Q: A lysine on one strand of the target, a LytTR family transcriptional regulator from Chitinophagaceae, is held by both chains of the starting antibody Fv. What surrounds it in these sequences?

Target: MYKKAFFFRQDRQLKKINLEEIIYLEAKKNYTKLYTANGSYIARISLVEAMKLLPEGKFLRVHRSYAVAADHIDVVKRDGILLASLPVEVPVSRIYYGSFTKQFTILDSADIDTGKKRTINARERRR

Starting Fv: VH: DVQLKQSGPGLVQPSQSLSITCTVSGFSRTDFMVHWVRQSPGKGLEWLGVILNIRNTLYNAAFISRLTISKDNSKSQVFFKMNSLQANDTGIYYCGRGALYDLIDYWGQGTSVTVSS VL: DIQMTQTTSSLSASLGDRVTISCRASQDILGDLNWYQQKPDGTVKLLIYYASNLHSGVPSRFSGSGSGTDYSLTISNLEQEDIATYFCQQYLLDPLTFGGGTKLEIK

This is the structural model for those sequences.
Amino acid sequence: MYKKAFFFRQDRQLKKINLEEIIYLEAKKNYTKLYTANGSYIARISLVEAMKLLPEGKFLRVHRSYAVAADHIDVVKRDGILLASLPVEVPVSRIYYGSFTKQFTILDSADIDTGKKRTINARERRR
Amino acid sequence: DVQLKQSGPGLVQPSQSLSITCTVSGFSRTDFMVHWVRQSPGKGLEWLGVILNIRNTLYNAAFISRLTISKDNSKSQVFFKMNSLQANDTGIYYCGRGALYDLIDYWGQGTSVTVSS
Amino acid sequence: DIQMTQTTSSLSASLGDRVTISCRASQDILGDLNWYQQKPDGTVKLLIYYASNLHSGVPSRFSGSGSGTDYSLTISNLEQEDIATYFCQQYLLDPLTFGGGTKLEIK
């Protein structure tokens, strides 16, 4: 059986959240706030510990206080991430930028060439 | 310089509907989250709801039966409609941009609404 | 619902004074607290978010502090433009809720 959901305590109840609903996460000391298109929820688990329970590669730590669902990313900027599913910009700290962007496959021919002649990449084309 | 401009009537008769349009400018995006908050003498500031995107709106349970919030991203406009107004609905109605899910960083000028008896 | 209480509904102070406005939550809100300024003309601005962070463009004479259920807004070196009503607001859980406000007047 695949793990597709978490259950966590909120307001004296067990709340079910499907993993694909989670758009981004915010650290609140010993709690993690979960943001979905249907509301925000709070779980008694730190962001560091919550990240250990999430499937590898599905959530990226982008700030000491934030993680984002990779499937919900629209644009990655130096200081923020625009999400596709909500009109928000999640803060990115410079310490985390290099770490999480290393996980991306970037379509840029200059990144794969070592010691060979350069080719025009997508950023340099003009029409 | 982010701005939210509100338009709508200030005087409403009992049992009628209130409609307010909130127009957002100064953003590079046309899609945004907008909260609605009212201020009344009897209850102070009350959060009414938030539209997250055109398919998802969250309402304060006390207002959900008579409140509709919708948006038109092409015009950067959010529409607020509340039905069945009574005297205790008199107050100032604000829209505000959600910078993050729950953070209202810029507010409209307010719409003063009087429900006359 | 989380209730937010500002027991002082109004206060008067002199120019240059240091003023502290208190806000209490009915439960731990984990620092999820904003402060807003409402000018007499009805204009509302965010001052402080996450209990202690100044919003862009807010003068440094404003500061926020607190944790758990008890929070404070402090205005040092009070100026004429600080005549306003100040509201705290929690954002830990829906519905978002506000304090009753503290009206600040200058003698």

A: That is the target's Lys33, with Lys28 nearby. VH also covers Tyr35 to Gly39 and the stretch from Ser85 to Val88. Numbering is sequential along each chain, and residues without a VH or VL label are the target's. All structures and binding outcomes here are computed, not measured. Each candidate is compared with the parent, the best design so far.

Q: VH Arg29, in CDR-H1, only grazes Leu82 and Pro87. How does VH Arg29→Ser rate?

A: Harmful, most likely. The candidate has no reliable predicted pose. Such faint contacts hardly explain that, though the long side chain may help shape its loop.

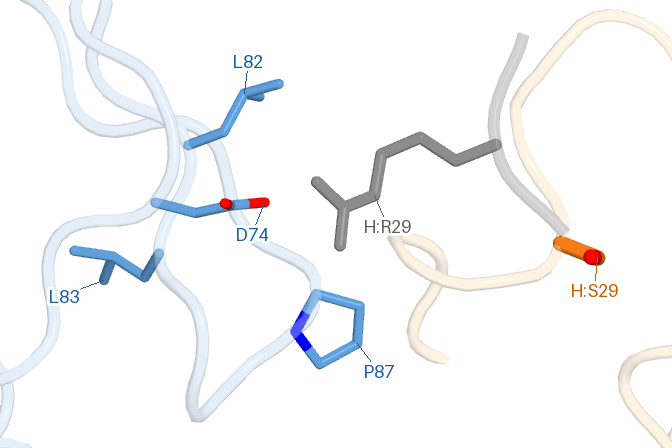
VH Arg29→Ser is overlaid on the parent's pose near Leu82 and Pro87, with the old side chain gray, the new one orange and the target blue. These views use one predicted model apiece and draw its polar contacts as dashes; the description keeps to bonds found in a majority of the models.

Q: VH Tyr101, in CDR-H3, lies against Tyr35, Gly39 and Leu86 and hydrogen-bonds to the backbone of Thr36 and Gly39. In CDR-L1, VL Leu30 touches Tyr31, and VL Asp32 forms salt bridges with Lys28 and Lys33. Should VH Tyr101→Leu with VL Leu30→Asn and VL Asp32→Glu bind worse than the parent?

A: Yes, it is predicted to, and its placement is uncertain. Losing the tyrosine's ring and hydroxyl is a plausible cause, but the three replacements cannot be separated.

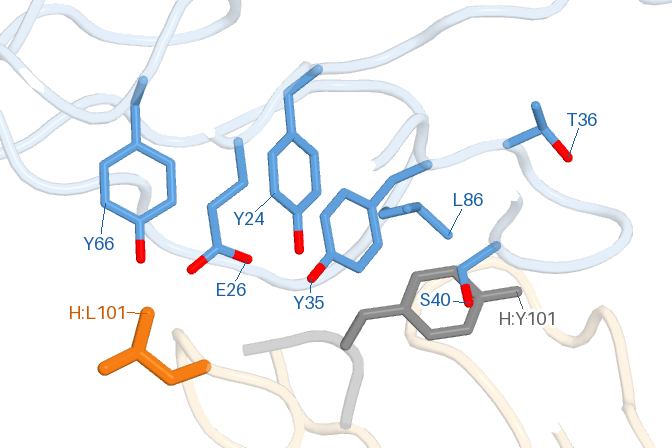
VH Tyr101→Leu is overlaid on the parent's pose near Tyr35, Thr36 and Leu86.

Q: VH Leu52, in CDR-H2, rests on Ala37 and Leu86. What does VH Leu52→Tyr do to binding?

A: Nothing notable; predicted binding holds steady. Tyrosine reaches the same two residues, while VH Leu58 loses Asn38 and VH Tyr101 loses Tyr35 and its hydrogen bond to Gly39. The ring seems to fit at some cost to its neighbors. The parent stays.

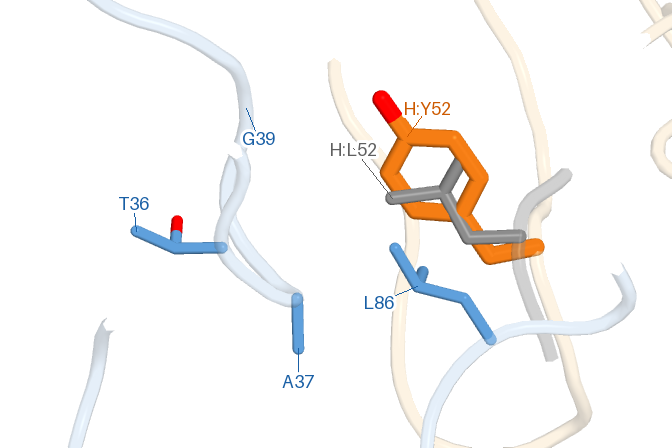
VH Leu52→Tyr is shown with Ala37 and Leu86.

Q: VH Leu100 has no steady target contact, unlike VH Tyr101 with its hold on the Tyr35 to Gly39 stretch. Is binding lost with VH Leu100→Trp and VH Tyr101→Ile?

A: Yes, predicted binding declines, and no clear pose emerges. Isoleucine cannot make the tyrosine's side-chain hydrogen bonds, although the bulky tryptophan could also be responsible.

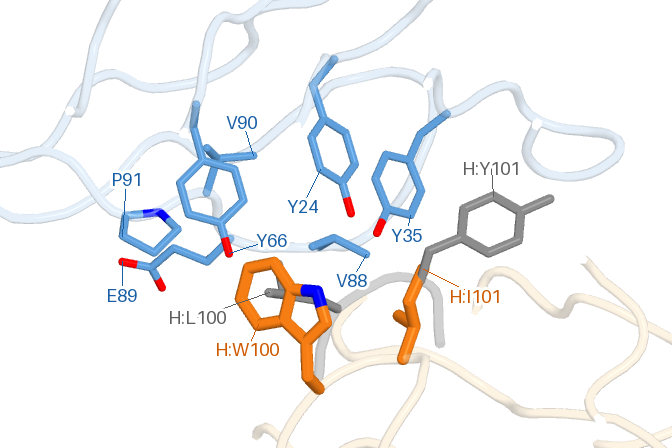
VH Leu100→Trp and VH Tyr101→Ile are shown near Tyr35, Tyr66 and Val88.

Q: VL Asp32 lies against Lys28 and pairs its charge with both Lys28 and Lys33. How would you rate VL Asp32→Tyr?

A: Neutral, most likely. The salt bridges go, but the ring lies against Glu26, Lys28 and Lys33, and VL Tyr50 gains a hydrogen bond to Lys28. Packing along the lysines' hydrocarbon stems apparently makes up for the charge. The aspartate is retained.

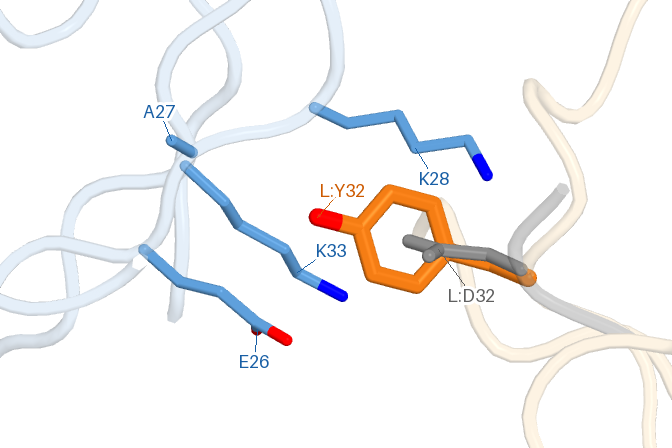
VL Asp32→Tyr is shown with Glu26, Lys28 and Lys33.

Q: VH Asp31 sits against Pro87, and VL Leu92, in CDR-L3, against Ile42. Should VH Asp31→Lys with VL Leu92→Met bind worse than the parent?

A: Yes, worse by prediction, with no dependable pose. Either the charge reversal or the exchange of a branched side chain for a more flexible one could be the cause.

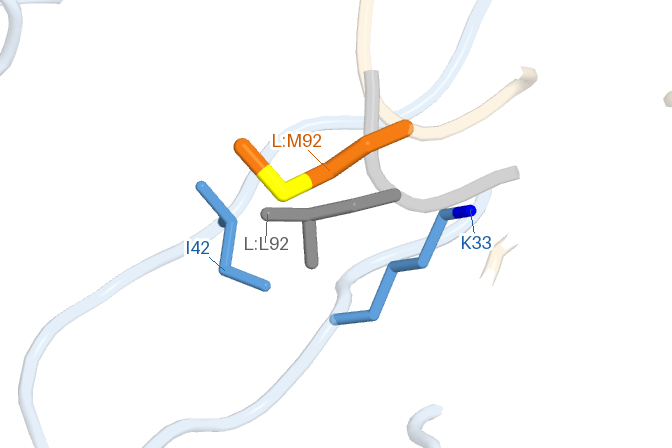
VL Leu92→Met is shown with Lys33 and Ile42.

Q: In CDR-H2, VH Asn56 touches Ala37, and VH Leu58 covers Asn38 and Gly39. What do VH Asn56→Asp and VH Leu58→Phe do together?

A: They are expected to weaken binding, and the pose is unresolved. This tight turn of the target has no positive side chain to welcome an acid and may leave little room for a ring.

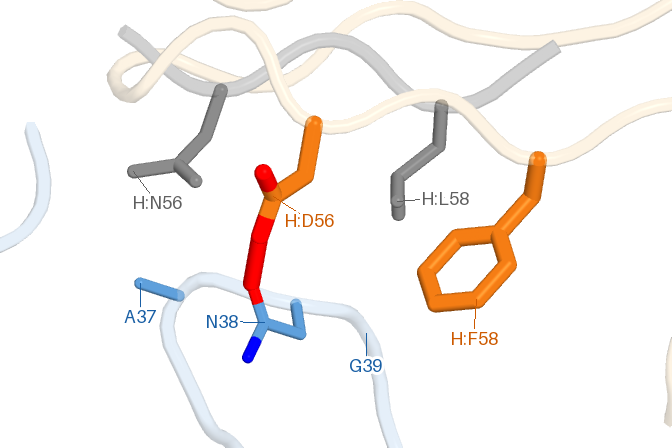
VH Asn56→Asp and VH Leu58→Phe are shown with Ala37, Asn38 and Gly39.

Q: VH Asn53 hydrogen-bonds to the backbone of Ser85, VH Ala99 has no steady contact, and VL Leu92 meets Ile42. Is binding lost with VH Asn53→Gln, VH Ala99→Val and VL Leu92→Tyr?

A: Yes, computed binding falls, and the Fv has no settled position. Glutamine's extra carbon might misplace the amide, but all three side chains grow, and any could crowd its surroundings.

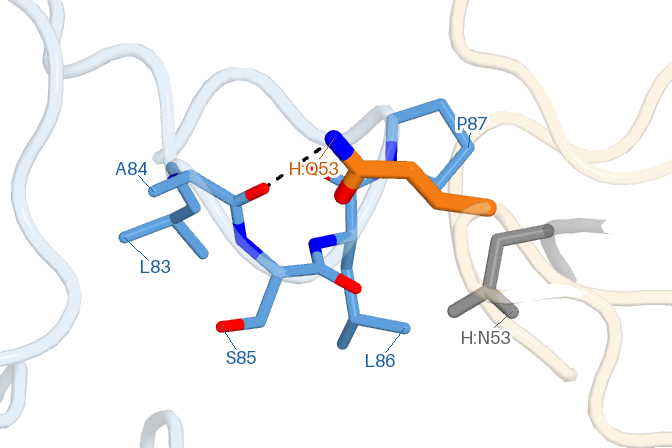
VH Asn53→Gln is shown with Ser85, Leu86 and Pro87.

Q: VL Gly31 makes no steady contact, and VL Tyr91 hydrogen-bonds to Lys33 through its own backbone. How do VL Gly31→Asp and VL Tyr91→Ile rate?

A: Beneficial, most likely, and by a large margin. VL Asp31 forms a salt bridge with Lys29, while VL Ile91 keeps the backbone bond. Engaging a third lysine is an appealing explanation, but neither replacement appears alone. This candidate becomes the parent.

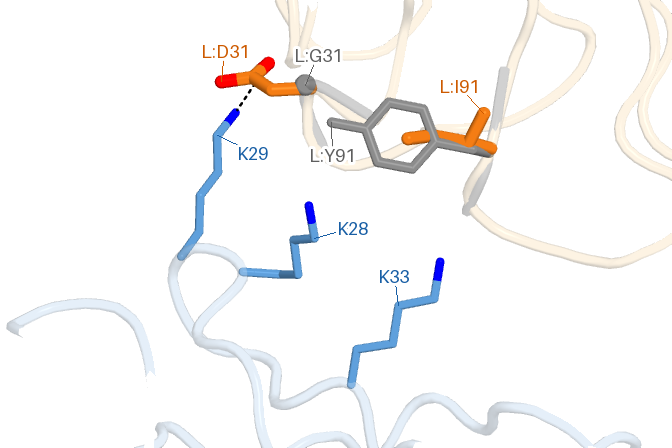
VL Gly31→Asp and VL Tyr91→Ile are shown with Lys28, Lys29 and Lys33.

Q: VL Ile91 holds Lys33 through that backbone bond. Should VL Ile91→Gly bind worse than the new parent?

A: Yes, far worse in the prediction. The bond survives, so target contacts do not explain the drop. A substantial side chain, whether tyrosine or isoleucine, may brace CDR-L3 where glycine leaves it loose. Isoleucine stays.

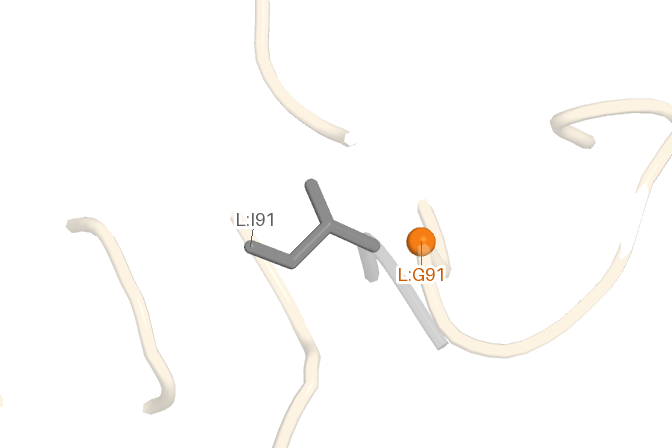
VL Ile91→Gly is shown with no target residue close enough to draw.

Q: In this parent, VH Arg29 rests on Pro87, VH Leu58 on Asn38 and Gly39, and VL Asp31 pairs with Lys29. What do VH Arg29→Val, VH Leu58→Thr and VL Asp31→Trp do to binding?

A: They weaken predicted binding greatly, leaving no trustworthy pose. Tryptophan cannot form the salt bridge, and both VH side chains shorten, so the loss may have several sources.

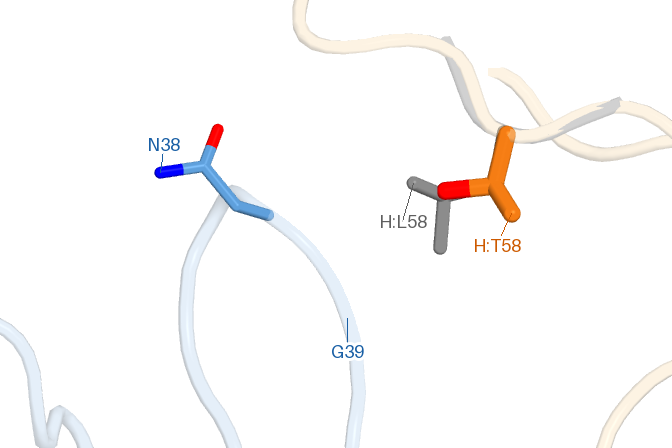
VH Leu58→Thr is overlaid on the parent's pose beside Asn38 and Gly39.

Q: VH Met33, in CDR-H1, lies against Pro87 and Val88. Is binding lost with VH Met33→Ile?

A: No, a gain is predicted. Isoleucine keeps both contacts, although VH Leu52 no longer reaches Leu86. A stiffer, branched side chain may suit this small hydrophobic patch better than flexible methionine. The replacement is carried forward into a new parent.

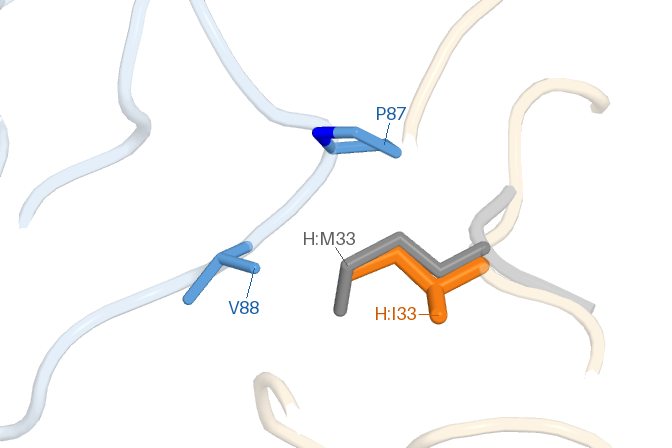
VH Met33→Ile is shown with Pro87 and Val88.

Q: VH Asn53 still offers its hydrogen bond to the Ser85 backbone. How does VH Asn53→Tyr rate?

A: Very harmful, most likely, with no credible pose. A short amide probably fits the distance to that backbone where a large ring cannot. The earlier candidate containing glutamine here is consistent with that reading.

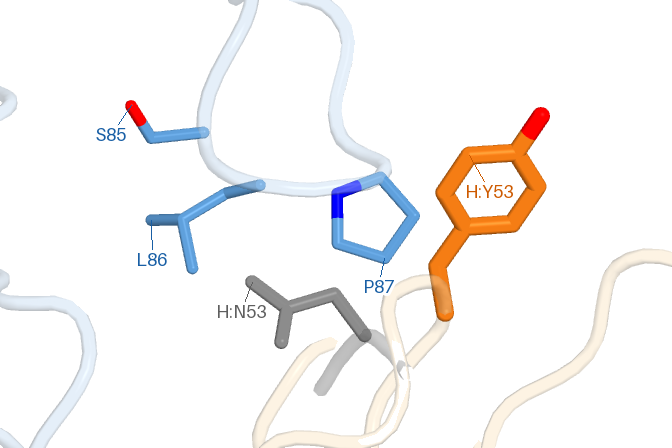
VH Asn53→Tyr is shown with Ser85, Leu86 and Pro87.

Q: VH Asp31 sits against Pro87. Should VH Asp31→Phe bind worse than the parent?

A: Yes, it is expected to be much worse. The ring only brushes Pro87, and VH Leu100 loses a contact with Tyr66 that it has in this parent. Aromatic rings often stack on proline, but this position seems to prefer something small or acidic, which also fits the candidate containing lysine.

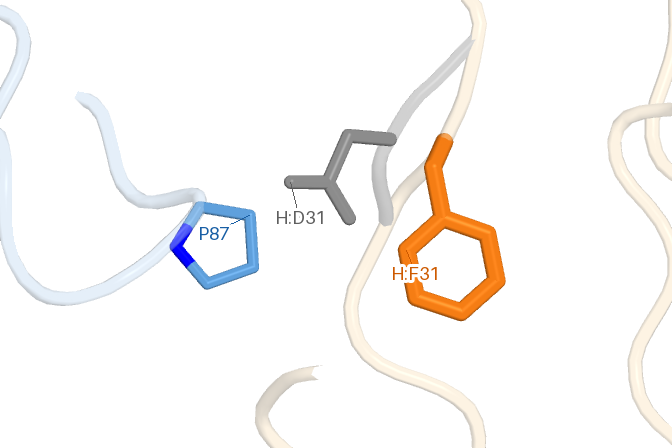
VH Asp31→Phe is shown with Pro87.

Q: VH Ile54 in CDR-H2, VH Gly98 in CDR-H3 and VL Asn53 in CDR-L2 all lack steady target contacts. What do VH Ile54→Glu, VH Gly98→Ala and VL Asn53→Lys do to binding?

A: They strengthen it in the prediction, and all three are kept. None of the new residues touches the target steadily, so direct contacts offer no explanation. Alanine might stiffen CDR-H3, or the new charges might act at a distance, but the contributions cannot be told apart.

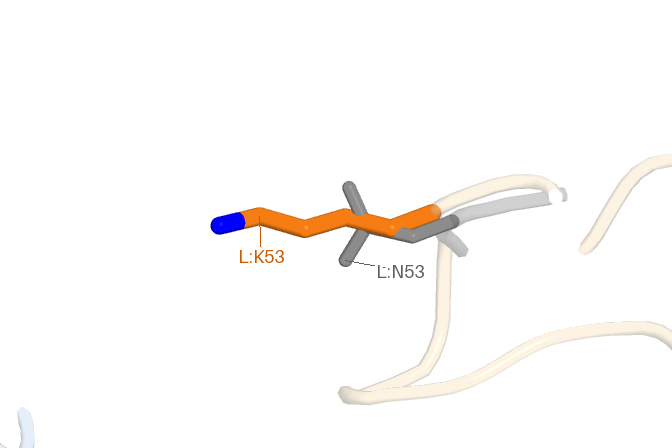
VL Asn53→Lys is shown with no target residue close enough to draw.

Q: Which design is best overall?

A: That last candidate, which has a confidently modelled interface and is predicted to bind far better than the start. It carries VH Met33→Ile, VH Ile54→Glu, VH Gly98→Ala, VL Gly31→Asp, VL Tyr91→Ile and VL Asn53→Lys.

Final Fv: VH: DVQLKQSGPGLVQPSQSLSITCTVSGFSRTDFIVHWVRQSPGKGLEWLGVILNERNTLYNAAFISRLTISKDNSKSQVFFKMNSLQANDTGIYYCGRAALYDLIDYWGQGTSVTVSS VL: DIQMTQTTSSLSASLGDRVTISCRASQDILDDLNWYQQKPDGTVKLLIYYASKLHSGVPSRFSGSGSGTDYSLTISNLEQEDIATYFCQQILLDPLTFGGGTKLEIK

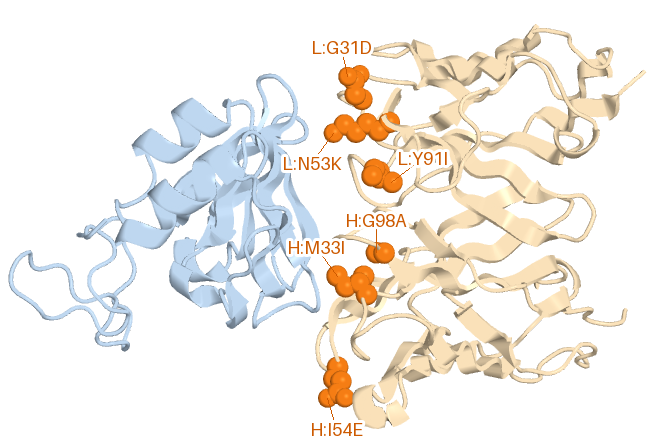
The whole final complex is shown with the target pale blue, the binder pale orange and the side chains that differ from the start as orange spheres.

Q: What does this target want from a binder?

A: The predictions favor acids facing its lysines: VL Asp31 at Lys29, VL Asp32 at Lys28 and Lys33, and VH Asp102 at Lys33, though tyrosine serves about equally at VL position 32. The backbones of VL Ile91 and VL Leu92 also hold Lys33, while VL Leu30 and VL Leu92 cover Ile42.

On the VH side, they favor branched, hydrophobic VH Ile33 on Pro87 and Val88, with VH Arg29 and VH Asp31 also against the proline, and the short amide of VH Asn53 at the Ser85 backbone. VH Tyr101 supplies both packing and hydrogen bonds along Tyr35 to Gly39, though it is only ever replaced alongside other residues.

The clearest things to avoid, by these predictions, are aromatic rings at VH positions 31 and 53, glycine at VL position 91, and serine in place of VH Arg29.